User: The target is large ribosomal subunit protein uL29 from Katanobacteria: MDKIDDLRKQNADKLRLELESSRKEFVESRFSVLSGKGKNTSILKKLKKNIARIKTVLNEKEVIDEQKTS
The starting antibody Fv, numbered sequentially along each chain: VH: QVQLVQSGAEVKKPGSSVKVSCKASGGSFSNHLYGWVRQAPGQGLEWVGSVFPLQDKTNYARKFQGRVTITADKSSNIAYMELTSLRFEDTAVYYCARVDPMGVPETGVPVGYAMDVWGQGTTVTVSS VL: QSALTQPPSASGSPGQSVTISCTGTYNDDDDDYDDSWYQQHAGKVPKLMIFEVEFRPSGVPDRFSGSKSGNTASLTVSGLQAEDEADYYCSSYRILAMKAVFGGGTKLTVL

Advisor: All structures and outcomes here are computed predictions, and none has been checked by experiment.

User: Step 1 combines heavy T107E with light D30N, D31G and I95G. Heavy Thr107 has no steady contact. Light Asp30 grazes target Lys48, light Asp31 hydrogen-bonds to it through the backbone, and light Ile95 rests on target Arg30. What happens?

Advisor: Predicted affinity decreases sharply, and no reliable pose emerges. Removing two acids near a lysine and a packing side chain could each contribute.

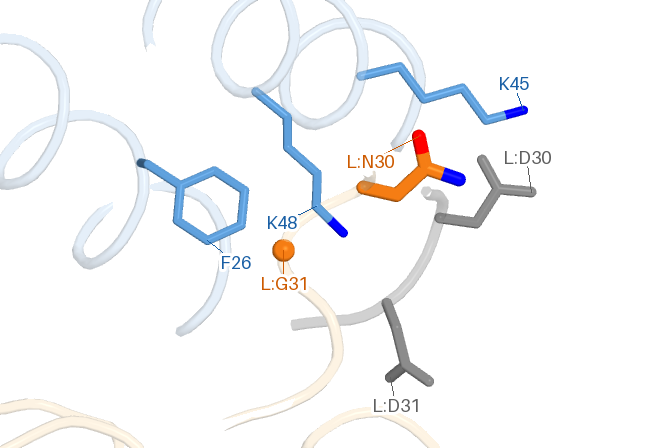
Light D31G and D30N on the earlier pose near target Phe26, Lys45 and Lys48, with old side chains gray, new ones orange and target residues blue. Throughout, dashed lines are the polar contacts of just the one model drawn; the text counts only contacts that most of the models share.

User: Step 2 is light I95F alone, replacing that isoleucine against target Arg30.

Advisor: It scores below the starting design. The ring reaches target Arg30, Phe31 and Leu34, while heavy Leu33 replaces heavy Pro101 against Leu34. The extra bulk may disturb neighboring packing.

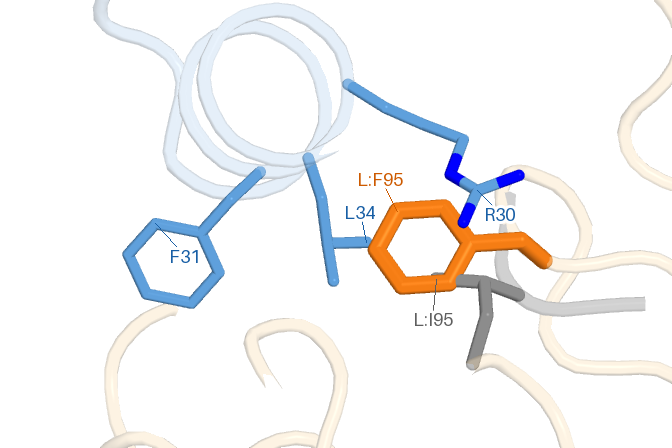
Light I95F with target Arg30, Phe31 and Leu34.

User: Step 3 makes heavy Q55H and P110E, plus light D28W and L96E. Heavy Gln55 hydrogen-bonds to target Ser35's backbone, and heavy Pro110 lies against target Arg23 and Lys24. Light Asp28 has no stable contact; light Leu96 touches target Arg30, Val33 and Leu34.

Advisor: This is expected to be a much weaker binder, with no dependable pose. Putting a charge against hydrophobic Val33 and Leu34 is one plausible cause.

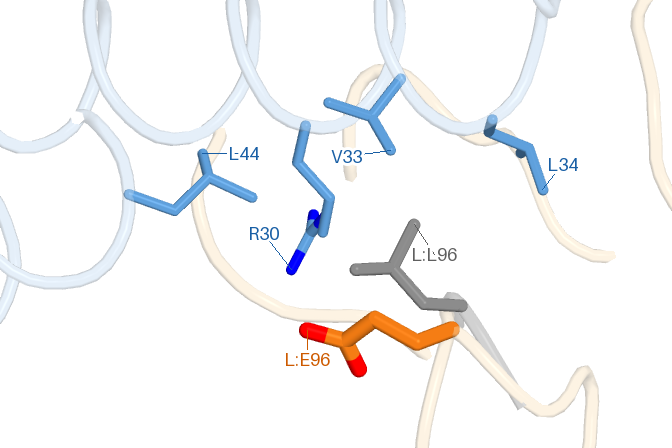
Light L96E on the earlier pose, with target Arg30, Val33, Leu34 and Leu44.

User: What about step 4, heavy T107P and G108Y with light D31E and D32I? Heavy Thr107 is free and heavy Gly108 brushes target Glu20. Light Asp31 bonds to target Lys48, and light Asp32 forms a salt bridge with target Arg30.

Advisor: Predicted affinity is essentially unchanged. Heavy Tyr108 packs against Glu20 and heavy Pro107 grazes it, but both light-chain contacts vanish and heavy Pro110 leaves target Lys24. Gains and losses may cancel. The starting design stays.

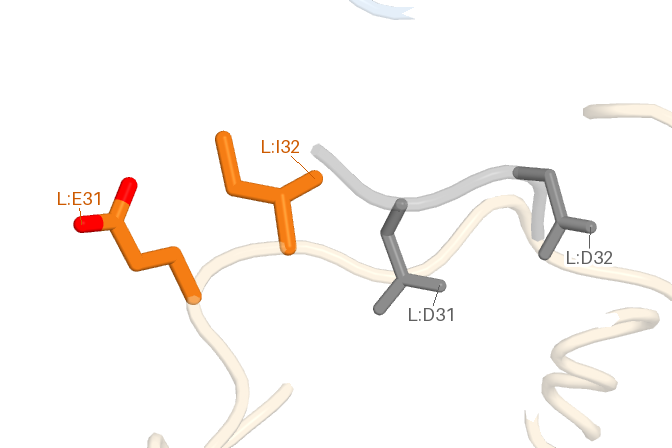
Light D32I and D31E, with the old binder overlaid on the new pose and no target residue close enough to draw.

User: Step 5 tries heavy L33F, L54F and T107I with light D28E. Heavy Leu33 skims target Leu34, and heavy Leu54 skims target Phe31 and Ser35. The other two lack steady contacts.

Advisor: The variant scores below the starting design. Its pose is uncertain, so crowding by the two new rings is only a guess.

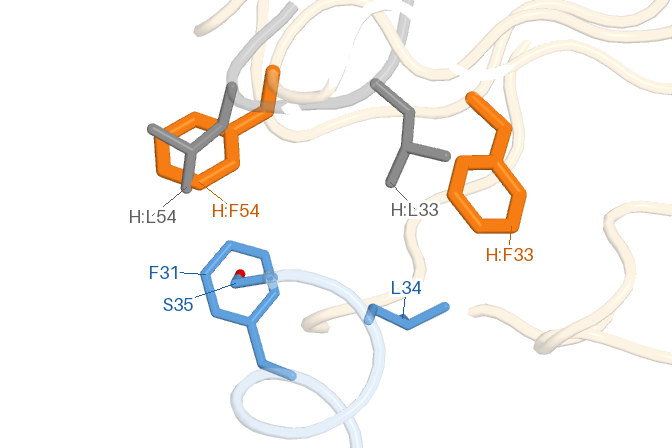
Heavy L54F and L33F with target Phe31, Leu34 and Ser35.

User: Step 6 is heavy F52Y, L54V and Y113E with light L96Y. Heavy Phe52 and light Leu96 both contact target Leu34, heavy Leu54 grazes target Phe31 and Ser35, and heavy Tyr113 packs against and hydrogen-bonds to target Arg30.

Advisor: Predicted affinity decreases steeply, and the complex cannot be placed reliably. Losing the ring at heavy 113 or adding hydroxyls beside Leu34 might be responsible.

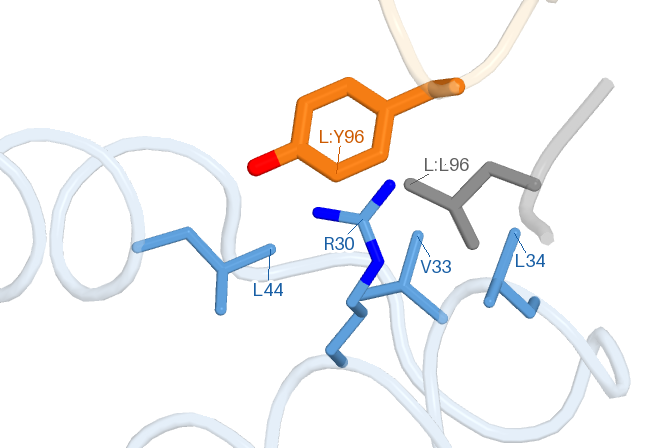
Light L96Y with target Arg30, Val33, Leu34 and Leu44.

User: Step 7 pairs heavy F52W and K57S with light D28S and D31E. Heavy Phe52 rests on target Leu34, whose backbone bonds to heavy Lys57. Light Asp28 is free, and light Asp31 bonds to target Lys48.

Advisor: It scores far below the starting design, without a trustworthy pose. Tryptophan may be too large beside Leu34, though no mutation is isolated.

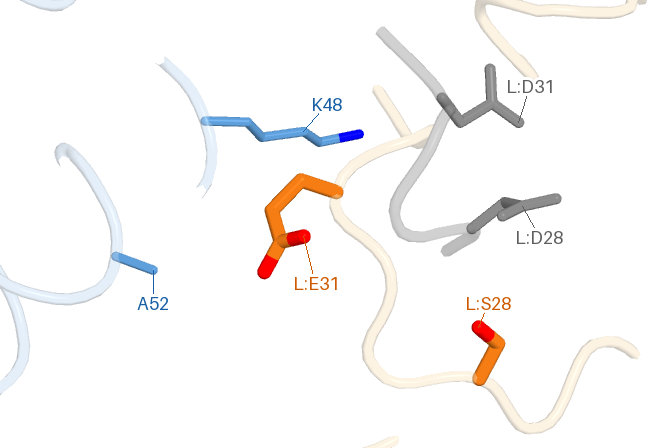
Light D31E and D28S on the earlier pose, with target Lys48 and Ala52.

User: Step 8 is just light L96F, where leucine touches target Arg30, Val33 and Leu34.

Advisor: A weaker binder is expected. Phenylalanine keeps those contacts and adds target Leu44, but heavy Lys57 loses its bond to Leu34's backbone. The larger ring may shift the fit.

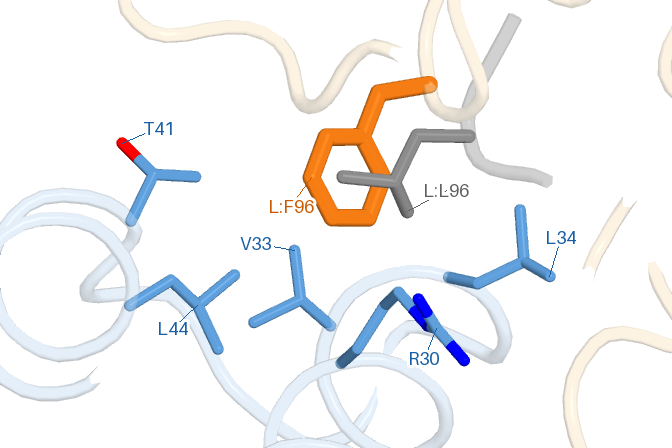
Light L96F with target Arg30, Val33, Leu34, Thr41 and Leu44.

User: Step 9 is heavy D116G, at a CDR-H3 aspartate with no steady target contact.

Advisor: Predicted affinity increases greatly, making this the best design so far. Glycine makes no steady contact either, but its surroundings change. Heavy Leu33 packs against target Leu34, heavy Val109 meets target Glu20, and heavy Tyr113 bonds to target Val27's backbone. Heavy Pro101 and Met102 leave target Phe31, and Pro101 also leaves Leu34. Glycine's flexibility probably lets the loop settle differently.

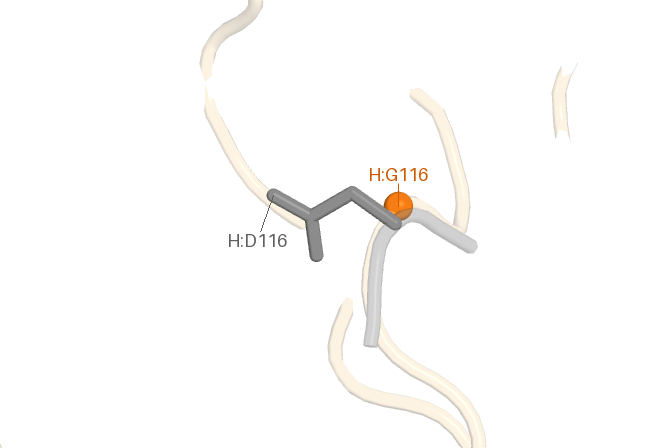
Heavy D116G, with no target residue near enough to show.

User: From there, step 10 adds heavy L33I, Q55I and A114G with light E54D. Heavy Leu33 touches target Leu34, heavy Gln55 bonds to target Ser35's backbone, and heavy Ala114 is free. Light Glu54 forms salt bridges with target Arg23 and Lys55.

Advisor: This scores below the best design so far. The isoleucines keep the packing, but heavy Ile55 loses the hydrogen bond, and the shorter light Asp54 reaches only Lys55. Also gone are heavy Lys57's bond and light Ile95's packing with Leu34, and light Asp30's bond to target Lys48. The lost polar contacts may explain the decline.

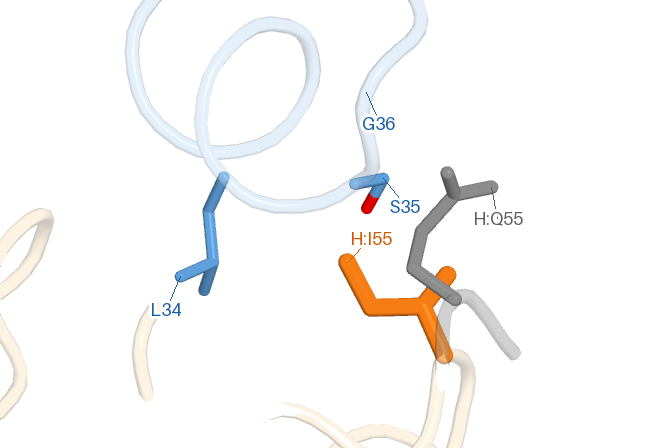
Heavy Q55I with target Leu34, Ser35 and Gly36.

User: Step 11 is heavy Y113F. The tyrosine bonds to target Val27's backbone and lies against Val27 and Arg30.

Advisor: It scores about level with the best design so far and is not kept. Phenylalanine loses the hydrogen bond but covers target Val27, Arg30 and Phe31, suggesting the hydroxyl is dispensable.

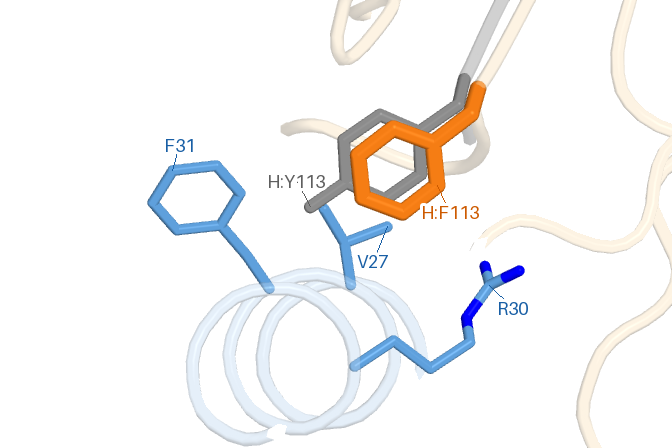
Heavy Y113F with target Val27, Arg30 and Phe31.

User: Step 12 combines that Y113F with heavy Q55R and V104D and light Y93L. Heavy Gln55 bonds to target Ser35's backbone; heavy Val104 and light Tyr93 have no lasting contacts.

Advisor: This is expected to be a stronger binder, and all four mutations carry forward. Heavy Arg55 bonds to target Leu34's backbone and packs along Ser35 and Gly36. Heavy Phe113 packs as in step 11, and the other two remain free. Light Tyr33 gains target Lys48, and light Glu52 pairs with target Arg23. Heavy Leu33 and Lys57 lose Leu34, and light Asp30 loses Lys48. Arginine may suit the exposed backbone carbonyls at this helix end, but its contribution is not isolated.

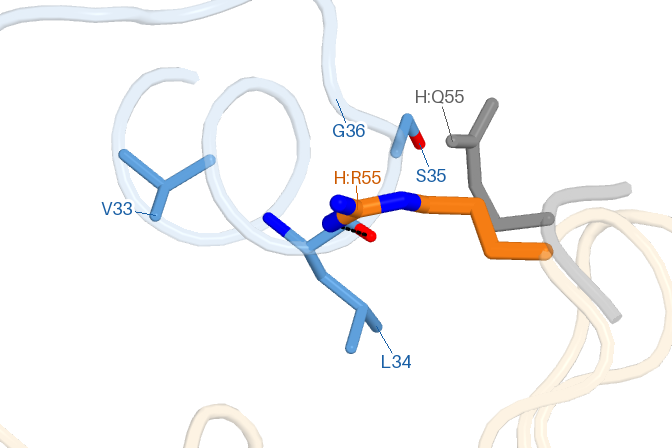
Heavy Q55R with target Val33, Leu34, Ser35 and Gly36.

User: Step 13 makes heavy R55Y, at that backbone-bonding arginine, with light D31E, Y33N and D34Y. Light Asp31 now touches target Leu44 and Lys45, light Tyr33 touches target Lys48, and light Asp34 forms a salt bridge with target Arg30.

Advisor: Predicted affinity decreases heavily, and no credible pose remains. Giving up both the backbone bond and the salt bridge could account for it.

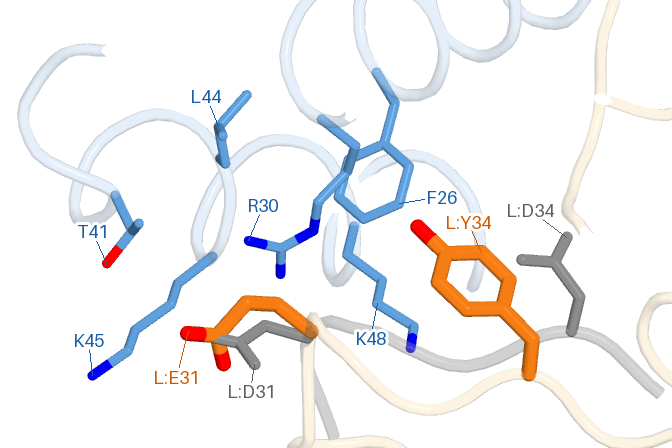
Light D31E and D34Y with target Phe26, Arg30, Leu44, Lys45 and Lys48.

User: Step 14 tries heavy R55Y with heavy F113L and light E54L and I95K. Heavy Phe113 covers target Val27, Arg30 and Phe31. Light Glu54 pairs with target Arg23 and Lys55, and light Ile95 touches target Arg30 and Leu34.

Advisor: It scores far below the best design so far, with its placement unresolved. Light Leu54 cannot form salt bridges, and light Lys95 would put positive charge beside Arg30. R55Y appears in both this step and step 13, but never alone.

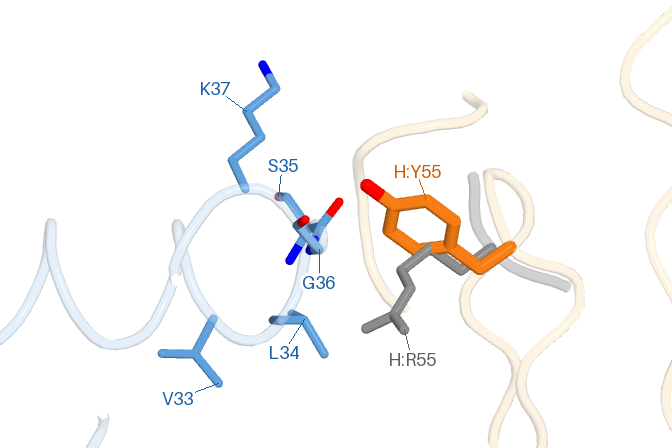
Heavy R55Y on the earlier pose, with target Val33 through Lys37.

User: Step 15 is light I95L, at the isoleucine against target Arg30 and Leu34.

Advisor: Predicted affinity holds roughly steady, so isoleucine stays. Leucine makes the same contacts, as its similar size would suggest.

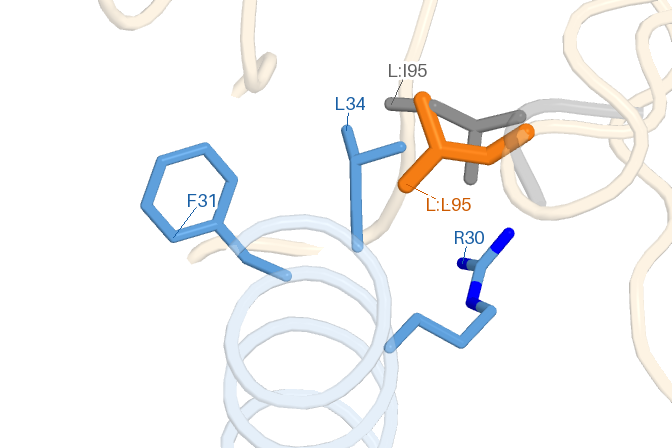
Light I95L with target Arg30, Phe31 and Leu34.

User: Which design is best overall, and what does this target want?

Advisor: The step 12 design, carrying heavy Q55R, V104D, Y113F and D116G plus light Y93L, scores far above the start, with a moderately confident predicted interface: VH: QVQLVQSGAEVKKPGSSVKVSCKASGGSFSNHLYGWVRQAPGQGLEWVGSVFPLRDKTNYARKFQGRVTITADKSSNIAYMELTSLRFEDTAVYYCARVDPMGDPETGVPVGFAMGVWGQGTTVTVSS VL: QSALTQPPSASGSPGQSVTISCTGTYNDDDDDYDDSWYQQHAGKVPKLMIFEVEFRPSGVPDRFSGSKSGNTASLTVSGLQAEDEADYYCSSLRILAMKAVFGGGTKLTVL

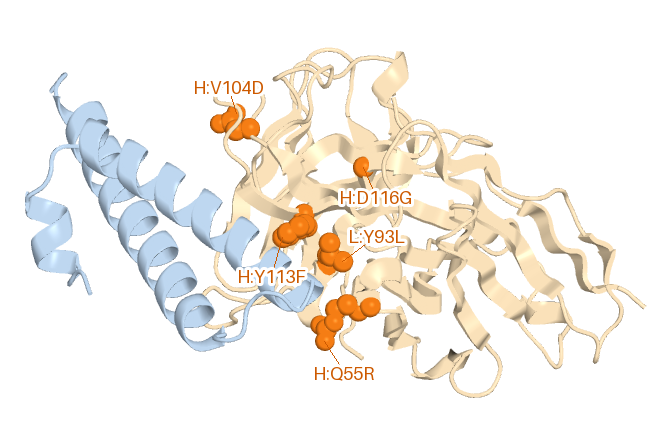
The final complex, with the target pale blue, the binder pale orange and mutated side chains as orange spheres.

The predictions favor hydrophobic packing around target Val27, Arg30, Val33 and Leu34: phenylalanine at heavy 52, phenylalanine or tyrosine at heavy 113, isoleucine or leucine at light 95, and leucine at light 96. Acids complement the target's basic residues, with light Asp32 and Asp34 at Arg30, light Glu52 at Arg23, and light Glu54 at Arg23 and Lys55. Heavy 55 appears to suit a hydrogen-bond donor such as arginine, and glycine at heavy 116 gives the clearest single gain, apparently indirectly.

They disfavor phenylalanine at light 95 or 96, despite the added contacts. Less certainly, since these mutations come in groups, they argue against charges at those two positions and against shortening or removing light Glu54's acidic side chain.